# Fitting a two-helix minibinder to a Chromatiaceae regulator

A glycine in a short loop is the landmark of this site on a putative transcriptional regulator from Chromatiaceae. With no side chain in the way, it offers bare backbone for hydrogen bonding. Nearby lie an alanine-rich helix face, a hydrophobic patch and a charged edge.

The target sequence: MKPTYRLVRLAEGMGRTGLGRSAFYAAISDGFLPKPVKLGRASAWPEHELDSVVAAMIRGDSPELLRDLVRRLHAERAHCGRDIAMPG

The starting minibinder, 65 residues long: MSRRRRRLLAELRRLKADMVESIWRNVQRYAAEGLAPGEIEATVRANINWYFAIMEERLREAEAS

Predicted complex (target, then binder):
Amino acid sequence: MKPTYRLVRLAEGMGRTGLGRSAFYAAISDGFLPKPVKLGRASAWPEHELDSVVAAMIRGDSPELLRDLVRRLHAERAHCGRDIAMPG
Amino acid sequence: MSRRRRRLLAELRRLKADMVESIWRNVQRYAAEGLAPGEIEATVRANINWYFAIMEERLREAEAS
Repeated sequence: MKPTYRLVRLAEGMGRTGLGRSAFYAAISDGFLPKPVKLGRASAWPEHELDSVVAAMIRGDSPELLRDLVRRLHAERAHCGRDIAMPG
Repeated sequence: MSRRRRRLLAELRRLKADMVESIWRNVQRYAAEGLAPGEIEATVRANINWYFAIMEERLREAEAS
């Protein structure tokens, strides 16, 4: 299996999360959404990270579970593209 | 009323307006993508829960300051 990584810009990120612009940035500030990665001067978000958070919101995860998920997603960025098995 | 309270109310009104626009846009988009009505309802509920979590955080910040 080969992982596919895709970065999305603000408009698509808003569409995937269902948040308007003001709420999208507020959610990032509150720790409910991951921070963007910078592509030069532009901001983008990993598609799989946004999808993970959306799934958690649909499940009804608590705000603290959302923050935990976002922290994990941020930590995983340091290992992006590395072939590391994650034991249970 | 205080300047802090006016700022909080203005932010909550902005978040409310943003939520209404976002829900309307999302319902139209998800229907066009072929989601069933029940799936659309689940996304609307999640959307509202997100906005409430953000609003609650603003209230907590106001109490702490």

The binder's first helix follows the target's Gly18 loop, hydrogen-bonding to backbone along the way. Its second helix covers the target's Leu19, Ala23, Phe32 and Met57 and reaches the charged Asp30 and Arg67.

All structures and binding outcomes here are computer predictions, not measurements. Each mutant is built on, and compared with, the best design so far, which we call the working design.

## The alanine face and its neighbours

Which binds more strongly, the starting design or Asp18Ile + Tyr30Asp + Ile54Val? The starting design, the model says, and it cannot place the mutant reliably. The binder's Asp18 hydrogen-bonds to the backbone of target Ser22 and Ala23, which an isoleucine side chain cannot do. Valine shortens the side chain resting on target Ala23 and Ala27, while binder Tyr30 only grazes the target to begin with. Any of these swaps could contribute.

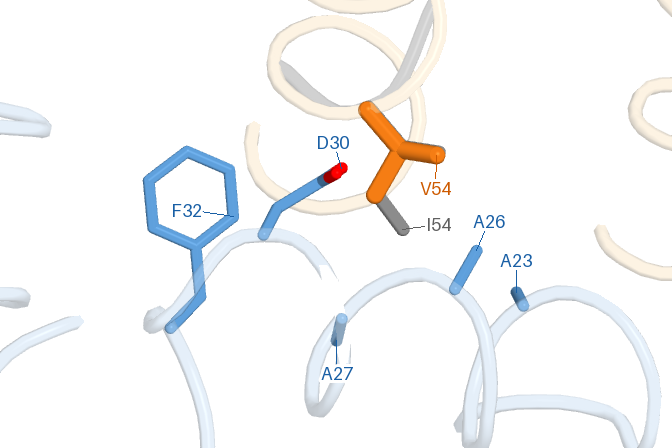
Ile54Val, overlaid on the earlier pose near target Ala23 and Ala27, with the old side chain gray, the new one orange and target residues blue. Here and below, any dashes link polar atoms that lie close in one sampled model; the text follows the consensus of the predictions, so the two can differ.

Does Ile54Tyr + Arg58Tyr strengthen binding? No, predicted binding weakens, and no convincing complex forms. Tyrosine may be too bulky for the place Ile54 occupies against the target's alanines, and replacing binder Arg58 removes its salt bridge with target Asp30.

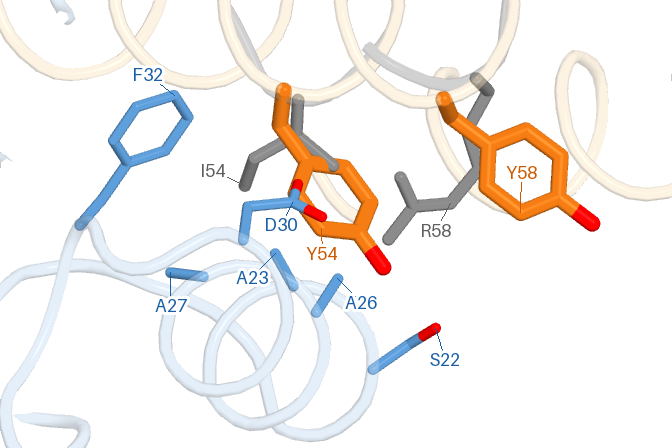
Ile54Tyr + Arg58Tyr, laid onto the earlier pose beside target Ala23, Ala27 and Asp30.

Which way does affinity move with Ala53Met + Glu57Arg? In the prediction it stays put, so neither swap is kept. Methionine retains alanine's contact with target Phe32 and reaches on to Pro63 and Leu66. Binder Glu57 pairs with target Arg67 but sits near the like-charged Asp30; arginine reverses the arrangement, plausibly trading one compromise for another.

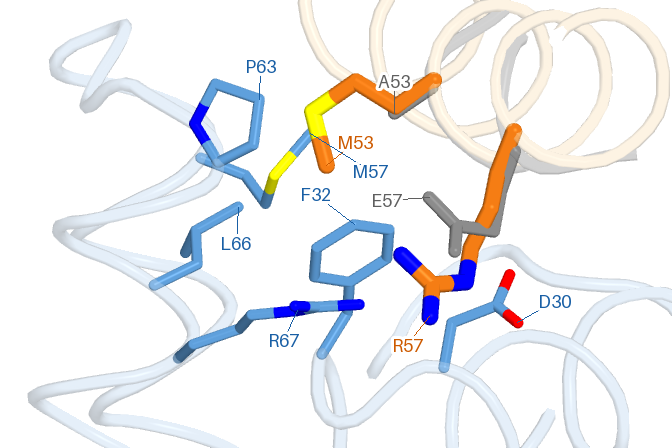
Ala53Met + Glu57Arg among target Asp30, Phe32, Pro63, Leu66 and Arg67.

With Arg14Lys + Asn49Ser + Tyr51Ile, is binding tightened or loosened? Loosened, according to the model, which leaves the pose uncertain. Binder Arg14 and Asn49 have little to do with the target, but Tyr51 lies against target Leu19 and Ala23 and hydrogen-bonds to the Gly20 backbone. Losing its ring and hydroxyl is the likeliest cause, though this mutant does not isolate it.

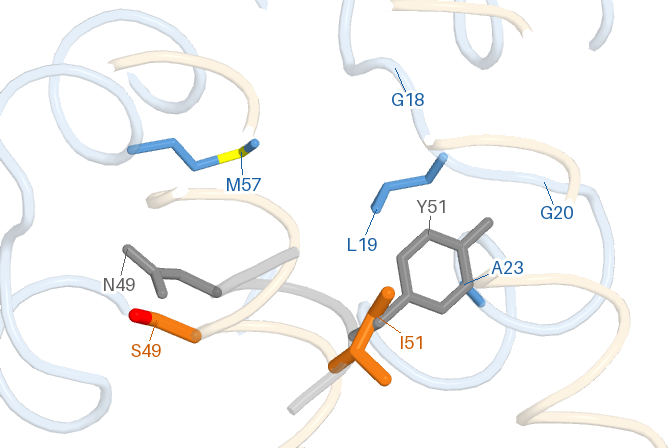
Tyr51Ile + Asn49Ser near target Leu19, Gly20, Ala23 and Met57.

How does Leu15Phe + Ile54Glu + Glu57Arg rank against the working design? Lower in predicted binding, with no dependable pose to inspect. Binder Leu15 and Ile54 both touch target Ala23. Phenylalanine may crowd that spot, and glutamate would press a charge against nonpolar methyl groups. The third swap gives up the salt bridge to target Arg67, although an earlier mutant tolerates that.

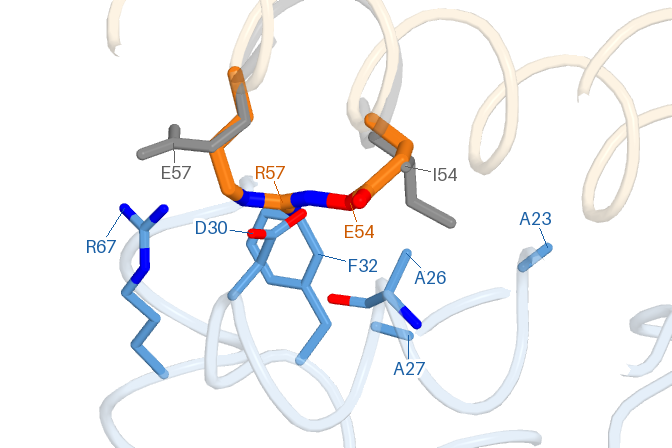
Ile54Glu + Glu57Arg, superimposed on the earlier pose by target Ala23, Ala27, Asp30 and Arg67.

## The hydrophobic patch

Does Trp50Val strengthen binding? Yes, predicted binding improves greatly, and this becomes the working design. Tryptophan spreads over target Leu19, Leu33, Val53, Val54 and Met57, whereas valine touches just Leu19 and Met57.

Contacts appear elsewhere, however: binder Asp18 bonds to the target's Gly20 backbone, binder Asn47 settles against target Gly18, and binder Ile54 reaches target Ala26. The large indole ring may prop the surfaces apart, with a compact hydrophobic side chain letting them close.

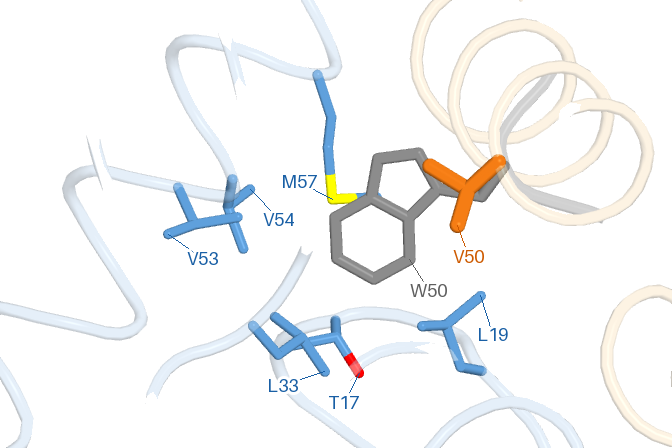
Trp50Val facing target Leu19, Leu33, Val53, Val54 and Met57.

## The glycine loop and the charged edge

Where does affinity go with Asp18Glu + Glu63Arg? Upward in the model, and both swaps are carried forward. Glutamate keeps the backbone hydrogen bonds to target Ser22 and Ala23, near the start of a helix, where negative charge is generally welcome. The longer side chain also packs against target Ser22 and bonds to its hydroxyl, though it drops the bond to Gly20. The binder's own Ser22 lets go of target Gly18. Binder position 63 makes no lasting contact, so Glu18 is the more plausible contributor.

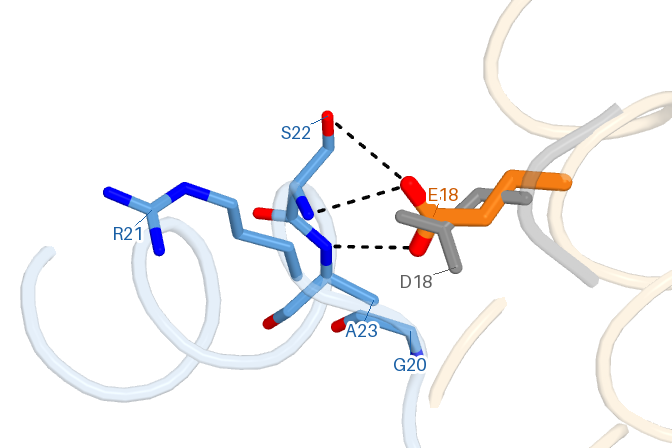
Asp18Glu beside target Gly20, Arg21, Ser22 and Ala23.

Does Arg5Lys + Ile54Leu + Glu57Arg tighten or loosen binding? It loosens it, by the look of the prediction. Binder position 5 stays clear of the target, and leucine keeps isoleucine's partners while also touching target Asp30. Arginine again pairs with Asp30 at the price of sitting near target Arg67. Altered shape or repulsion could matter, but the contacts give no clear cause.

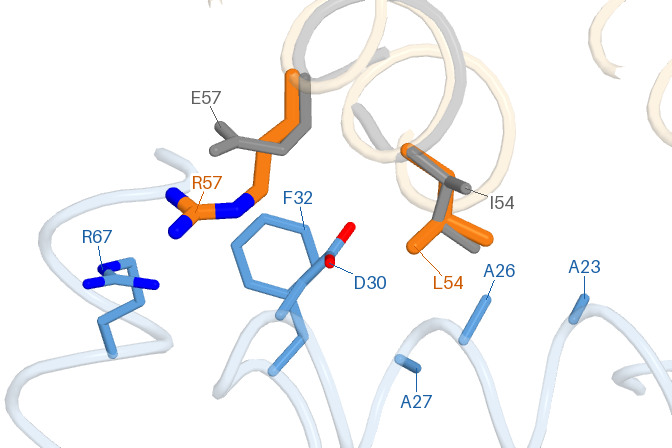
Ile54Leu + Glu57Arg against target Ala26, Ala27, Asp30, Phe32 and Arg67.

Between Asn47Ile + Glu57Arg and the working design, which binds better? The working design is predicted to. Binder Asn47 now hydrogen-bonds to the backbone of target Thr17 and rests on Gly18; isoleucine keeps only the packing. Binder Asn26 also loses its hydrogen bond and packing with that glycine, and the new arginine faces the same mixed charges as before. A poorer hold on the loop may be responsible.

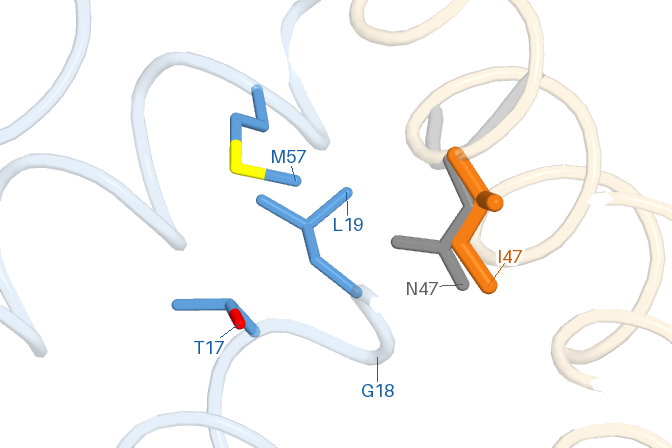
Asn47Ile next to target Thr17, Gly18 and Leu19.

Is binding strengthened by Arg14Ala + Ala42Arg + Asn47Ile? Yes, in the model, and all three swaps join the working design. Isoleucine again gives up the bond to target Thr17, but binder Asn26 loses only its packing on target Gly18, keeping the hydrogen bond. Binder position 14 has no stable contact, and position 42 merely brushes target Ile58 before and after. The contacts do not explain the gain, but Asn47Ile evidently appears in both a better and a worse mutant.

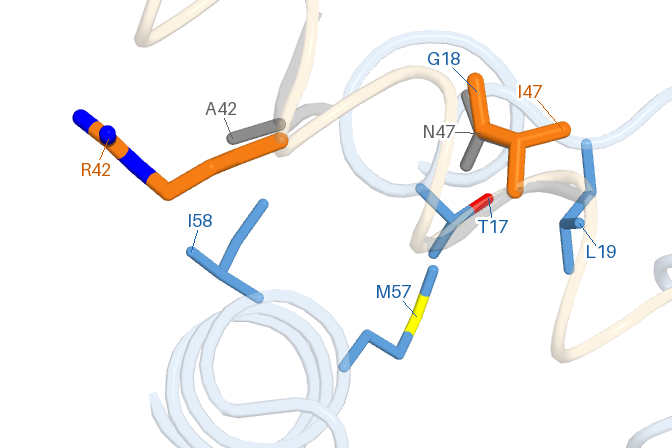
Asn47Ile + Ala42Arg with target Thr17, Gly18, Met57 and Ile58.

In which direction does Ser22Ala + Val27Arg move affinity? Computed affinity rises, and the pair is kept. Binder Ser22, by now bonded to the backbone of target Gly20, becomes an alanine that just skims Gly18. Binder position 27 stays off the target. Alanine's preference for helices may outweigh the lost bond, but the contacts alone cannot account for the result.

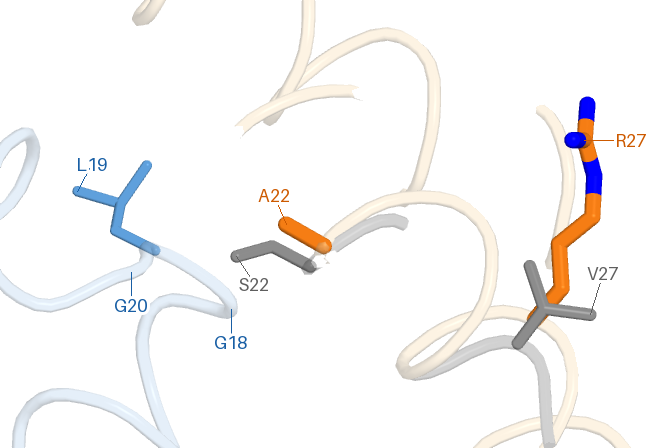
Ser22Ala + Val27Arg, shown with target Gly18, Leu19 and Gly20.

## Around the target's Phe32 and across the interface

With Ala46Gly + Tyr51Phe + Ala53Ile, is binding tighter or looser? Far looser in the prediction, which finds no trustworthy pose. Glycine removes the methyl group lying on target Met57 and Ile58 and tends to destabilize helices. Phenylalanine lacks the hydroxyl for bonding to target Gly20, and isoleucine adds branched bulk beside target Phe32. Their effects cannot be separated.

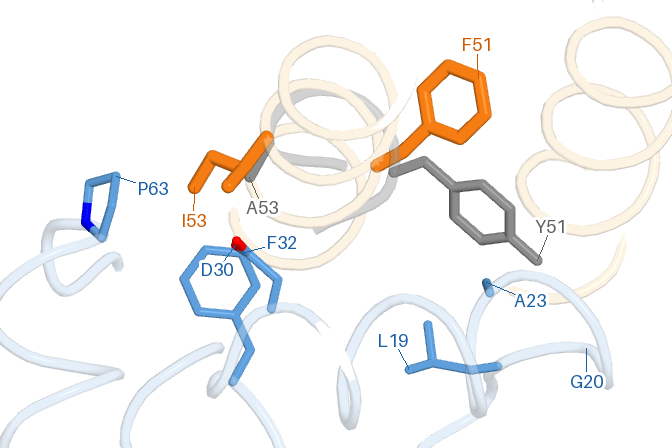
Tyr51Phe + Ala53Ile near target Leu19, Gly20, Ala23 and Phe32.

Which is stronger, Ile54Leu + Glu57Arg or the working design? Neither; they look equivalent in the model, and the working design stays. Leucine again adds contact with target Asp30, while arginine sits near target Arg67 with no salt bridge. Binder Leu15 gains packing on target Ser22 and Ala23, and binder Glu18 bonds to the target's Gly20 backbone. These gains may explain why the pair does no harm in this setting.

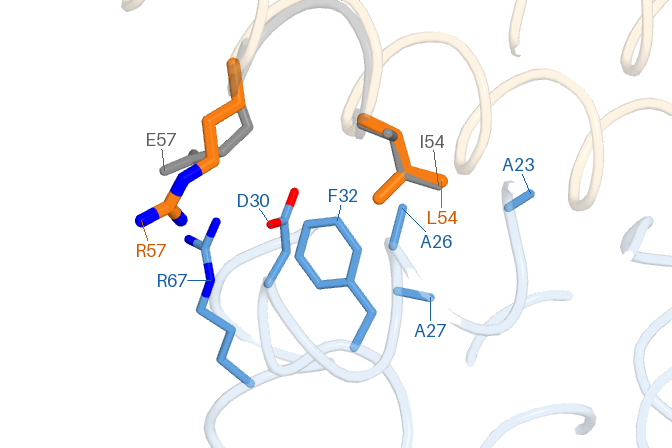
Ile54Leu + Glu57Arg alongside target Ala23, Asp30, Phe32 and Arg67.

Does Arg5Lys + Ala36Ser strengthen binding? No, predicted binding stays about the same, and the swaps are dropped. Both are mild changes, one in the binder's first helix and one in its loop, and neither position steadily touches the target before or after.

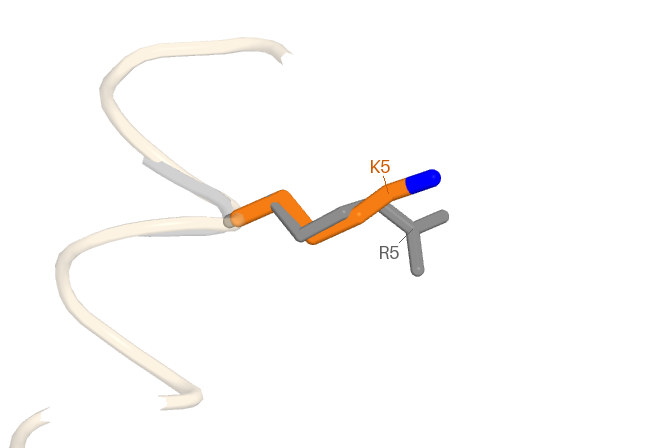
Arg5Lys, with no target residue near enough to draw.

Which way does Ala53Met alone shift affinity? Essentially nowhere, the model suggests, so alanine stays. Methionine once more extends beyond target Phe32 to Pro63 and Leu66. Perhaps the cost of ordering a flexible side chain cancels the extra packing.

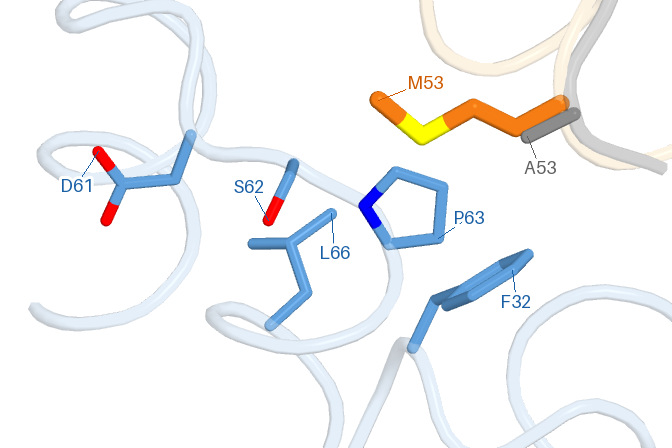
Ala53Met beside target Phe32, Pro63 and Leu66.

Is binding tightened or loosened by Glu18Ala + Tyr51Phe + Ala53Leu? It is predicted to loosen sharply, and the binder has no well-defined placement. Alanine cannot make glutamate's hydrogen bonds to target Ser22 and Ala23, and phenylalanine cannot make tyrosine's to Gly20. Stripping these neighbouring anchors together is a likely cause, although leucine beside target Phe32 may contribute.

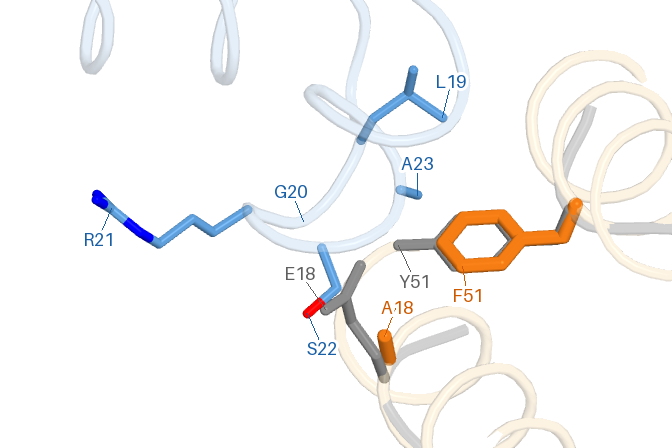
Glu18Ala + Tyr51Phe, laid onto the earlier pose along target Leu19 through Ala23.

How does Ala46Trp + Ile54Trp compare with the working design? The working design is expected to bind much more strongly, and the mutant's pose is unresolved. Binder Ala46 fits against target Met57 and Ile58, and binder Ile54 against the alanine face and Phe32. Tryptophans probably overfill one or both spaces.

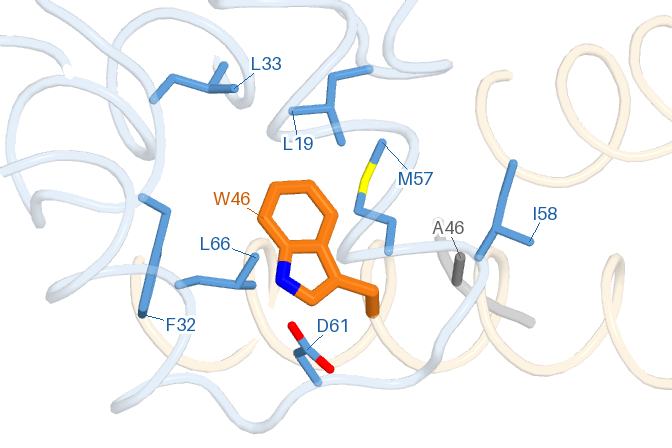
Ala46Trp amid target Leu19, Phe32, Met57 and Ile58.

## The whole interface

The best design overall comes from the Ser22Ala + Val27Arg step and is predicted to bind far better than the start. Altogether it carries Arg14Ala + Asp18Glu + Ser22Ala + Val27Arg + Ala42Arg + Asn47Ile + Trp50Val + Glu63Arg, and its interface is modelled with confidence.

Its sequence: MSRRRRRLLAELRALKAEMVEAIWRNRQRYAAEGLAPGEIERTVRAIINVYFAIMEERLREARAS

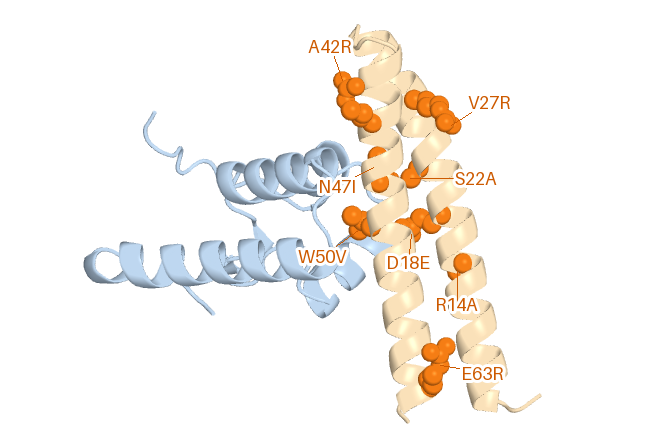
The final complex, with the target pale blue, the binder pale orange and side chains that differ from the start as orange spheres.

Along the target's glycine loop and its flanks, the predictions favor side chains that hydrogen-bond to backbone. The binder's Glu18 serves target Ser22 and Ala23, its Asn26 target Gly18, its Arg29 target Gly15, and its Tyr51 target Gly20. Every mutant that removes Tyr51 or makes position 18 nonpolar fares worse, though always alongside other swaps.

On the binder's second helix, they favor compact hydrophobic residues: Ala46 against target Met57 and Ile58, Ile47 against Gly18, Ile54 on the alanine face and, with the clearest evidence, Val50 on Leu19 and Met57. Alanine is enough at position 53. At the edge, binder Glu57 and Arg58 pair with target Arg67 and Asp30 respectively, and no mutant reversing the charge at 57 comes out ahead.

Above all, the predictions argue against tryptophan at binder position 50. Less directly, they discourage large rings at 46 or 54, a charge at 54, and loss of the polar anchors at 18 and 51.